A glutamate set among the arginines of a helical stretch is the most distinctive residue of this site on an antibiotic biosynthesis monooxygenase from Actinomycetes. The binder is an antibody Fv. Every structure and outcome here reflects a computational model's reading of the interface rather than an experiment.

Target sequence: MARFVEGLYFDFDGDALSVVCHRRAGAADAVRELLARHAAASCAEPGCLQFDAHQGIGNPDEFALVERYESQAAFAEHRRTRHFRRNVETELVVLLTAHSWTVFGPAL

Starting Fv: VH: QVQLVQSGAEVKKPGASVKVSCKASGYSALMYSDVWVRQAPGQGLEWMGDLKDFPPEVFYSENFKGRVTMTRDTSTSTVYMELSSLRSEDTAVYYCARVESGREQKIHWGQGTLVTVSS VL: DIQMTQSPSSLSASVGDRVTITCQASQDIEDELSWYQQKPGKAPKLLIYYAGNLADGVPSRFSGSGSGQDYTLTISSLQPEDFATYYCLQTDSYPPTFGQGTKLEIK

Folding the sequences together gives this model.
Amino acid sequence: MARFVEGLYFDFDGDALSVVCHRRAGAADAVRELLARHAAASCAEPGCLQFDAHQGIGNPDEFALVERYESQAAFAEHRRTRHFRRNVETELVVLLTAHSWTVFGPAL
Amino acid sequence: QVQLVQSGAEVKKPGASVKVSCKASGYSALMYSDVWVRQAPGQGLEWMGDLKDFPPEVFYSENFKGRVTMTRDTSTSTVYMELSSLRSEDTAVYYCARVESGREQKIHWGQGTLVTVSS
Amino acid sequence: DIQMTQSPSSLSASVGDRVTITCQASQDIEDELSWYQQKPGKAPKLLIYYAGNLADGVPSRFSGSGSGQDYTLTISSLQPEDFATYYCLQTDSYPPTFGQGTKLEIK
């Protein structure tokens, strides 16, 4: 089982957050589509400053999410959205072998 | 096959605090949420809040925010709900539940803990 | 908050009857609706999730239907063990909210 790799997050006004996901073998197309849909929905949130999803070059089974939010409260609201529950908690989780997260401060 | 076992019944006076434990055992999904729900005698079910495990975050009902604290002790696989400044209307059965993430909704309930607040 | 209104509040029926219980949300909840059964002194038991999916171990006489704001739980042939209180729950928007419950009693 592959491990999640920590992503990179920058926030002008608050803490950085990154989420890294590893997909199950053979699920790459499904993960790419889910992450594209989730990024679009997340970027529409008032408190979301950045939501980018990336596929690993050296390891195409790795995916990284770079997320920035106005505040911790904005991130909490993100976690309560319909698209978070549907895209992440219902759909994405069954395509992964592992996940991890790290919070970063603002860009230096 | 997650099993949740809650601490025993409690009798408290108004103004006190109560801390109910919920010990999890068995296999859990990659992601899950622990939920607290209460039910006053003869009444319906009321959501109190939930703890998400990835990243850790707690969401409280506004009806209880300021009086309720929910925490997780990962070393003992135990979730706690503490309710302070108890009132007689807080008399209820308090349930914990674990909701596993995934396409199928899987939920595991504790047996419930009766908290009686009487003067 | 999304209000969930169940109908009827109570219902009397005989073993073998077909029973329907409805739940109306104050706004579209996009099938984020589950049904629970609760017997006195017991924790709730999940019956239906996502409006129409039968939970593991639940008898096939239970079914769910509906969309948007209007959802229905059906028991096709009532059994003695089905006398209980039934709740709907929406999880589309925070806070999650339960319906007020429907008590199903033996006639």
């Amino acid at each position: 089982m592959a491990r999640f790799v920590e992503g990179l997050y920058f926030d002008f006004d608050g803490d950085a957050l990154s989420v890294v996901c590893h997909r199950r073998a053979g699920a790459a197309d499904a993960v790419r589509e889910l992450l594209a849909r989730h990024a679009a929905a997340s970027c529409a949130e008032p408190g979301c400053l950045q939501f980018d999803a990336h596929q690993g070059i050296g390891n195409p089974d790795e995916f990284a999410l770079v997320e920035r939010y106005e505040s911790q409260a904005a991130f909490a609201e993100h976690r309560r959205t319909r698209h978070f529950r549907r895209n992440v908690e219902t759909e994405l989780v069954v395509l992964l072998t592992a996940h991890s997260w790290t919070v970063f401060g603002p860009a230096l | 096959q997650v099993q949740l076992v809650q601490s025993g019944a409690e009798v408290k006076k108004p103004g006190a605090s109560v801390k109910v434990s919920c010990k999890a055992s068995g296999y859990s999904a990659l992601m899950y949420s622990d939920v607290w729900v209460r039910q006053a005698p003869g009444q319906g079910l009321e959501w109190m809040g939930d703890l998400k495990d990835f990243p850790p975050e707690v969401f409280y009902s506004e009806n209880f925010k300021g009086r309720v604290t929910m925490t997780r002790d990962t070393s003992t696989s135990t979730v706690y709900m503490e309710l302070s400044s108890l009132r007689s209307e807080d008399t209820a059965v308090y349930y914990c539940a674990r909701v596993e993430s995934g396409r199928e909704q899987k939920i595991h309930w504790g047996q419930g803990t009766l908290v009686t607040v009487s003067s | 908050d999304i209000q969930m209104t169940q109908s009827p509040s109570s219902l009397s029926a005989s073993v073998g009857d077909r029973v329907t219980i409805t739940c109306q949300a104050s706004q579209d909840i996009e099938d984020e609706l589950s049904w629970y059964q609760q017997k006195p002194g017991k924790a709730p038991k999940l019956l239906i999730y996502y409006a129409g999916n039968l939970a593991d171990g639940v008898p096939s006489r239970f079914s769910g239907s509906g969309s948007g704001q209007d959802y229905t739980l059906t028991i096709s042939s009532l059994q003695p063990e089905d006398f209980a209180t039934y709740y709907c729950l929406q999880t589309d928007s925070y806070p999650p909210t339960f319906g007020q419950g429907t008590k199903l009693e033996i006639k």

Numbering is sequential along each chain. Binder residues are marked heavy-chain or light-chain, and unmarked residues are the target's. Initially, CDR-H3 meets that glutamate, Glu89, while CDR-H1 covers Val93 and His99, CDR-H2 lies against Arg79 and Trp101, and light-chain acids face Arg82, Arg85 and Arg86. Each design is compared with the parent, the best design so far.

The first design, heavy-chain G102F in CDR-H3, is predicted to bind more loosely than the parent. The glycine makes a backbone hydrogen bond with the Glu89 backbone, whereas the variant cannot be placed reliably. So close an approach may leave no room for a ring.

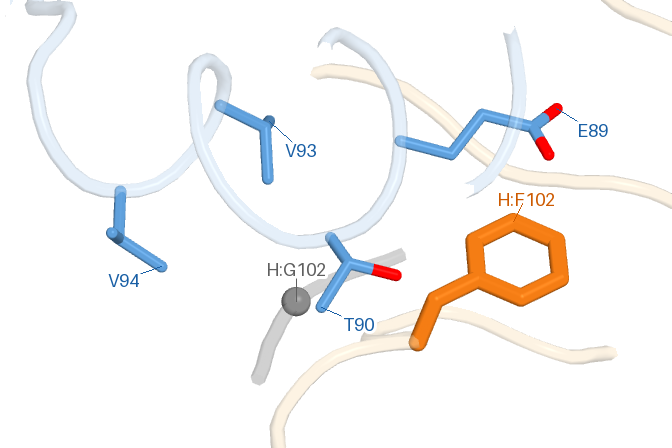
Heavy-chain G102F overlaid on the parent's pose near Glu89, Thr90, Val93 and Val94, with the old side chain gray, the new one orange and target residues blue. Dashes in these pictures mark polar contacts in a single prediction; the text goes by what most predictions agree on, which may be fewer bonds.

With light-chain I29P in CDR-L1, the modelled target is engaged about as well as by the parent. The isoleucine has no persistent contact and the proline only grazes Arg86, suggesting a peripheral position.

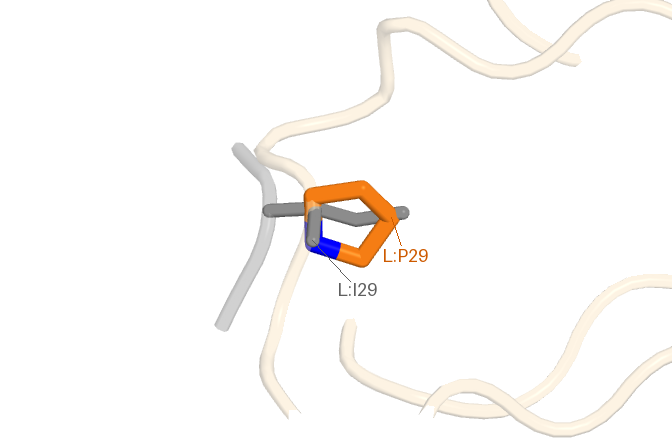
Light-chain I29P, with no target residue near enough to draw.

The predicted interaction suffers with heavy-chain M31I in CDR-H1. Methionine rests against Val88, Val93 and His99, but isoleucine yields no dependable pose. A flexible, unbranched side chain may fit this surface better than a β-branched one.

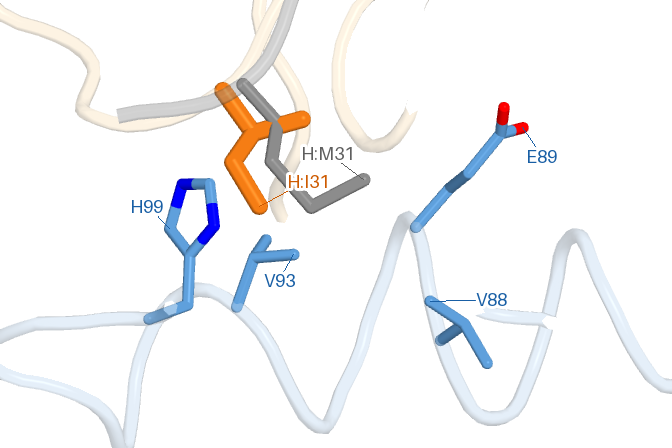
Heavy-chain M31I beside Val88, Glu89, Val93 and His99.

Heavy-chain S101L + light-chain I29E appears to make no net difference to computed binding. The CDR-H3 leucine touches Glu89 and Val93 as serine does, and light-chain position 29 stays out of contact. Heavy-chain Asp53 gains a backbone hydrogen bond to Arg79, while CDR-H1 loses contacts with Val88, Val93 and His99, possibly an even trade.

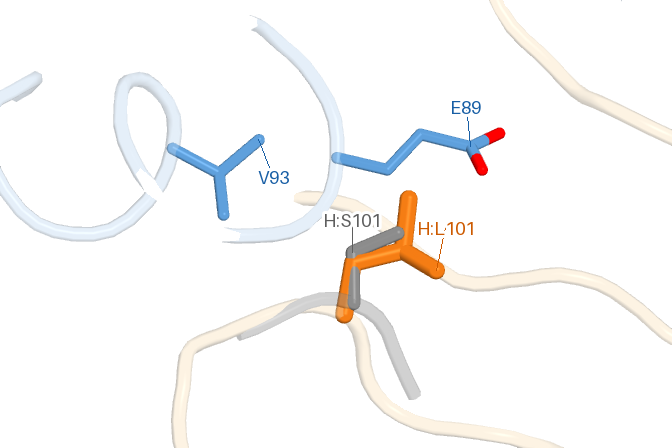
Heavy-chain S101L beside Glu89 and Val93.

For heavy-chain S101G + light-chain E32D, predicted binding is down. The parent's serine touches Glu89 and Val93, and its CDR-L1 glutamate forms salt bridges with Arg85 and Arg86. Both side chains become shorter and the pose becomes uncertain, leaving their separate effects unresolved.

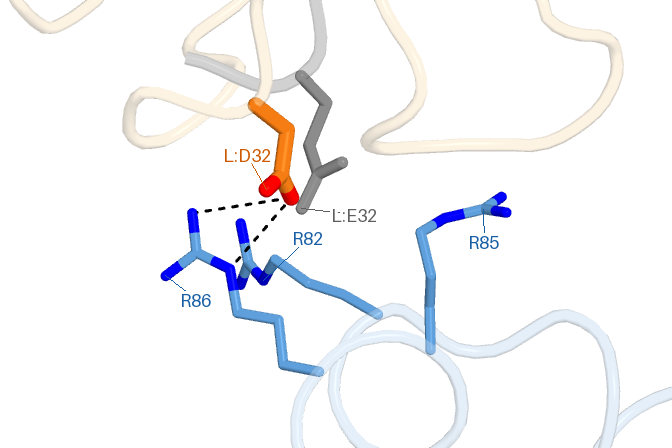
Light-chain E32D beside Arg82, Arg85 and Arg86.

In heavy-chain G102Q + light-chain D92H, the modelled interaction is greatly weakened, and no reliable pose emerges. The design adds a side chain at the close approach to Glu89 and removes the CDR-L3 acid that pairs with Arg82. Either could be costly, although the result agrees with a preference for glycine at heavy-chain position 102.

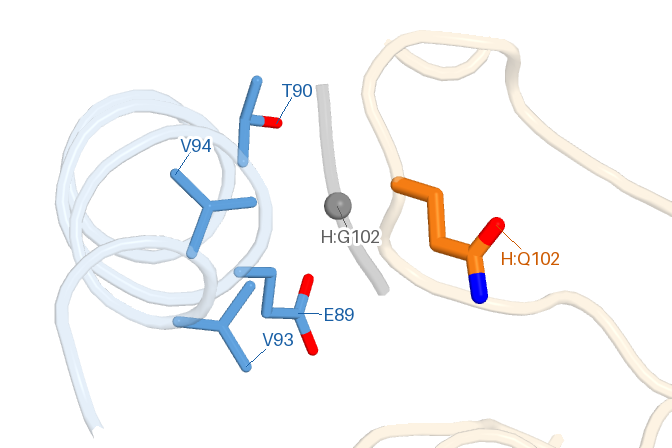
Heavy-chain G102Q overlaid on the parent's pose near Glu89, Thr90, Val93 and Val94.

Heavy-chain L30S + R103W is expected to be a looser binder than the parent. The CDR-H1 leucine covers Val93, Leu96 and His99, and the CDR-H3 arginine forms a salt bridge with Glu91. The variant's placement is uncertain, and lost nonpolar surface, lost charge or added bulk could each contribute.

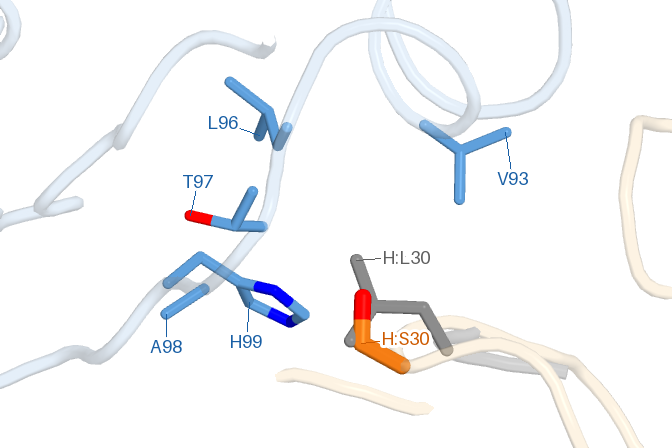
Heavy-chain L30S beside Val93, Leu96, Thr97, Ala98 and His99.

With heavy-chain F54Y + light-chain Y50F, predicted engagement matches the parent's. The CDR-H2 phenylalanine contacts Val19, Arg79, His99, Ser100 and Trp101, of which tyrosine retains only Trp101. In CDR-L2, either ring merely brushes Thr90. The contacts do not explain why the losses cost so little.

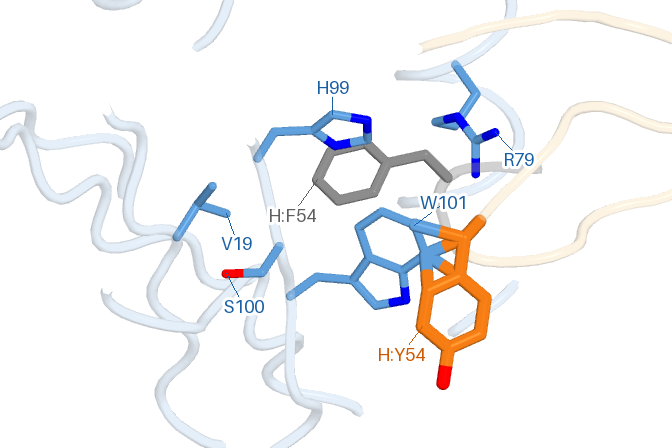
Heavy-chain F54Y beside Val19, Arg79, His99, Ser100 and Trp101.

The computed interaction is essentially unaffected by light-chain Y94F in CDR-L3. Both rings lie against Arg80, so the hydroxyl seems dispensable.

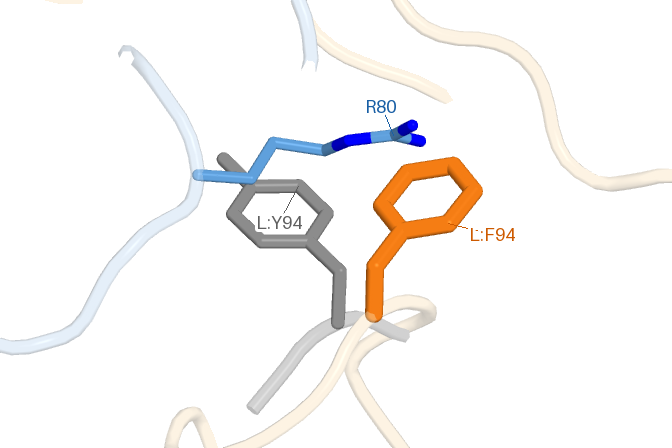
Light-chain Y94F beside Arg80.

Heavy-chain L30M + S101I looks like a large step backward in the prediction. The parent's leucine and serine both touch Val93, and no trustworthy pose is found with their replacements. Reshaping both side chains may spoil the fit there, but neither edit is tested alone.

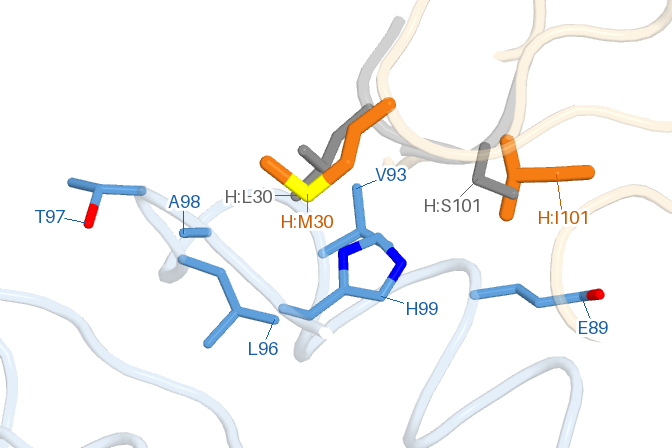
Heavy-chain L30M + S101I beside Glu89, Val93, Leu96 and His99.

For light-chain E30M + E32P in CDR-L1, predicted binding is flat. The new residues still touch Arg82 and Arg85, respectively, but the glutamates' salt bridges disappear, as do some heavy-chain contacts. Light-chain Asp31 now pairs with Arg86, which may partly compensate.

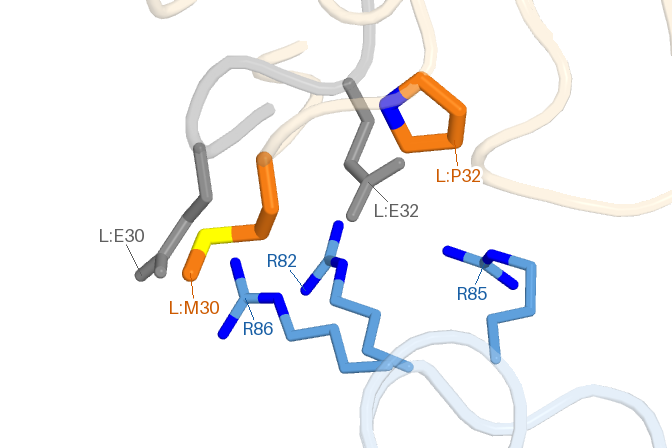
Light-chain E30M + E32P beside Arg82, Arg85 and Arg86.

In heavy-chain K52Y + S101K, the modelled interaction is strengthened, and this design becomes the parent. The salt bridge to Glu89 passes from the CDR-H2 lysine to the new CDR-H3 lysine, while tyrosine keeps the contact with Arg79. Heavy-chain Met31 exchanges His99 for Phe84 and Glu89. Moving the positive charge may serve Glu89 while easing repulsion from Arg79, though the edits cannot be credited separately.

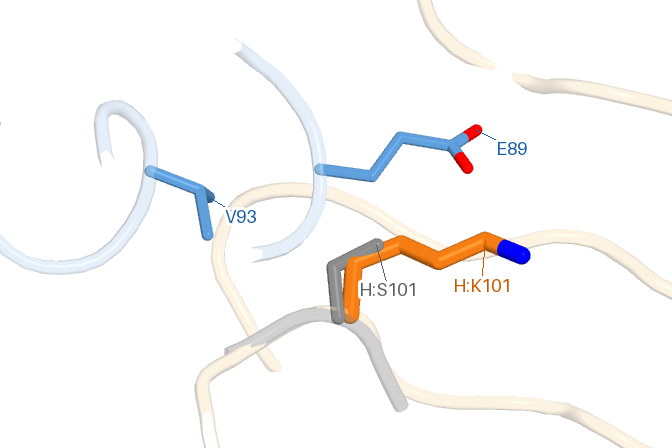
Heavy-chain S101K beside Glu89 and Val93.

Heavy-chain P56N + light-chain E32D is predicted to bind less tightly than the new parent. The CDR-H2 proline touches Gly7 and Trp101 and shares a backbone hydrogen bond with Leu8, whereas asparagine holds no lasting contact. The aspartate only skims Arg85 and Arg86, which glutamate pairs with, and the pose shifts. Lost loop rigidity and shorter reach are both plausible causes.

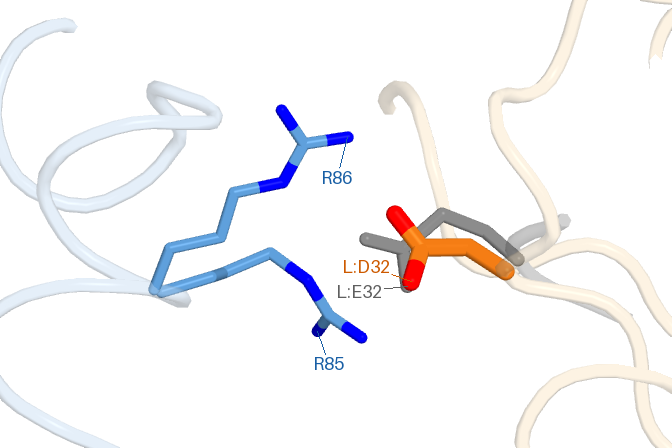
Light-chain E32D beside Arg85 and Arg86.

With heavy-chain Y52S, the target is engaged better in the model, and the edit is carried forward. Serine hydrogen-bonds to Arg79 where tyrosine only rests against it, and heavy-chain Glu57 now touches that arginine too. A small, neutral, polar side chain appears to suit Arg79 better than a bulky ring.

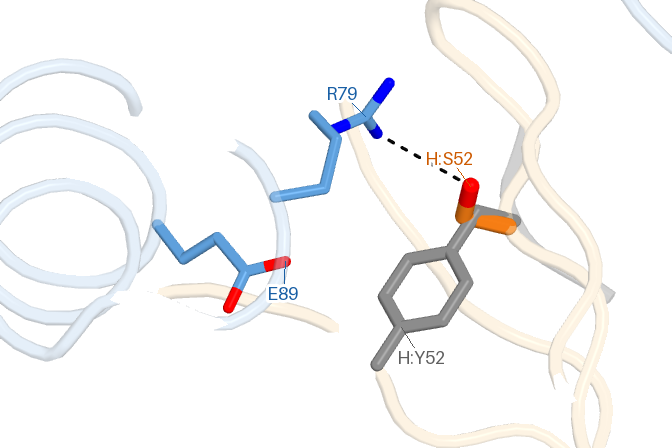
Heavy-chain Y52S beside Arg79 and Glu89.

The predicted interaction suffers with heavy-chain P56A + light-chain E32D. Alanine loses the proline's contacts with Gly7 and Trp101, aspartate pairs with Arg85 but not Arg86, and the pose moves. Every design containing light-chain E32D so far has fared worse, but always alongside another edit, so the cause remains ambiguous.

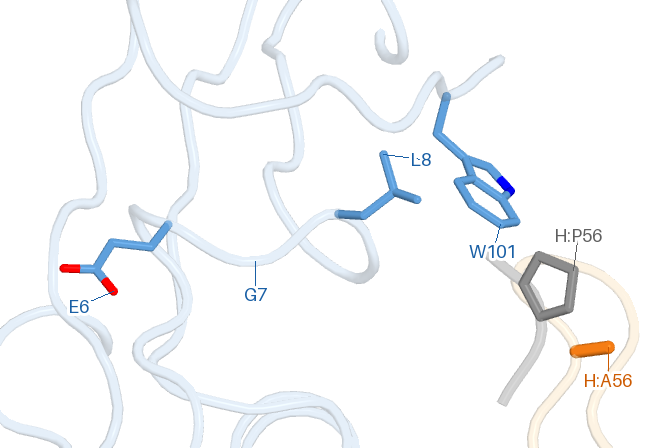
Heavy-chain P56A beside Glu6, Gly7, Leu8 and Trp101.

Heavy-chain E57L + light-chain E30Y looks like an improvement in predicted binding and becomes the parent. The CDR-H2 leucine gives up a hydrogen bond to Gln72 but stays against Phe75, Ala76 and Arg79, a largely nonpolar patch that may suit it better than an acid. Tyrosine forfeits the salt bridges to Arg82 and Arg86, yet still lies against Arg82 and keeps the backbone hydrogen bond to Arg86. CDR-H1 also rearranges around Val93, Ala98 and His99. Neither edit's share is isolated.

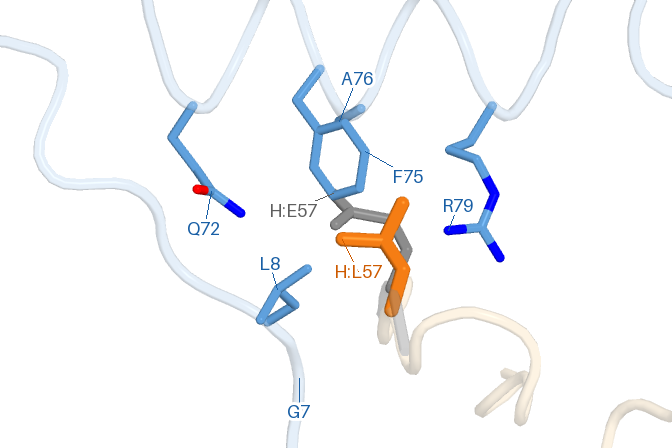
Heavy-chain E57L beside Gln72, Phe75, Ala76 and Arg79.

For light-chain Y50I + Y94W, computed binding is level with the parent's. Isoleucine drops the hydrogen bond that tyrosine makes to Thr90 in this parent, and tryptophan preserves the contact with Arg80. Heavy-chain Met31 and Phe54 change some partners. Both edited positions seem tolerant.

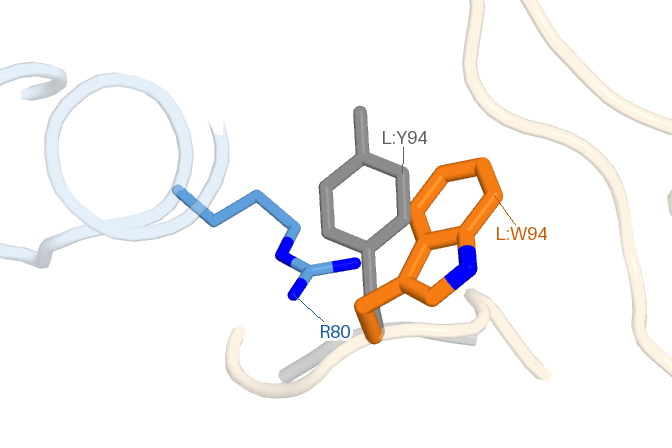
Light-chain Y94W beside Arg80.

In heavy-chain V58E, the predicted interaction is preserved. The CDR-H2 valine touches Glu6, whereas glutamate hydrogen-bonds to Tyr9 and the Gly7 backbone but brings a like charge near Glu6. These effects may cancel, and the parent is retained.

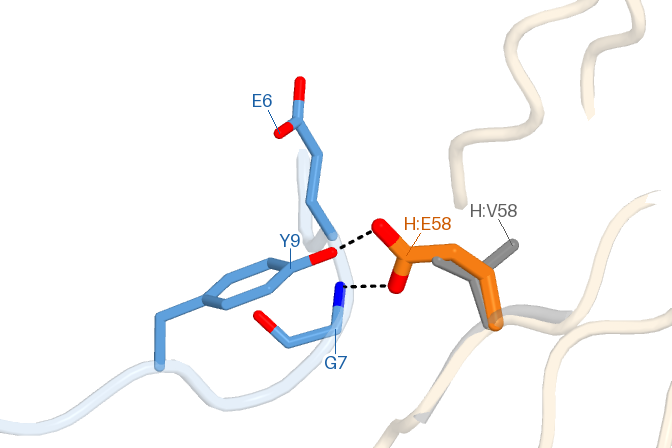
Heavy-chain V58E beside Glu6, Gly7 and Tyr9.

The best design overall carries heavy-chain K52S + E57L + S101K and light-chain E30Y. It is predicted to bind far better than the starting Fv, with a confidently modelled interface.

Final Fv: VH: QVQLVQSGAEVKKPGASVKVSCKASGYSALMYSDVWVRQAPGQGLEWMGDLSDFPPLVFYSENFKGRVTMTRDTSTSTVYMELSSLRSEDTAVYYCARVEKGREQKIHWGQGTLVTVSS VL: DIQMTQSPSSLSASVGDRVTITCQASQDIYDELSWYQQKPGKAPKLLIYYAGNLADGVPSRFSGSGSGQDYTLTISSLQPEDFATYYCLQTDSYPPTFGQGTKLEIK

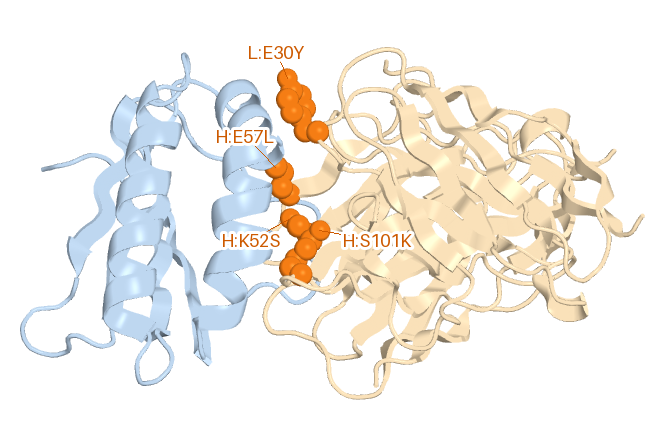
The final complex, with the target pale blue, the binder pale orange and side chains that differ from the start shown as orange spheres.

Around Glu89, the predictions favor glycine at heavy-chain position 102 for a close backbone approach and, on evidence from a paired edit, lysine at 101 for a salt bridge. Arg79 is best served by a small hydrogen-bonding residue, heavy-chain Ser52. The nonpolar surfaces take heavy-chain Leu30 and Met31 at Val93 and His99, Pro56 at Trp101, and Leu57 at Phe75 and Ala76. Heavy-chain framework residues 71 to 75 also meet Arg3 through Glu6 in the final model, but their importance is untested.

At Arg82, Arg85 and Arg86, the favored design keeps light-chain Glu32 and Asp92, although not every acid is needed: light-chain position 30 accepts methionine or tyrosine, and 32 tolerates proline in one combination. Any of the aromatic rings tried at light-chain position 94 serves against Arg80.

The predictions argue most directly against bulk at heavy-chain position 102, isoleucine at 31, and tyrosine in place of serine at 52. Replacing heavy-chain Leu30 or Pro56, or introducing light-chain E32D or D92H, is also disfavored, though only on the evidence of combined edits.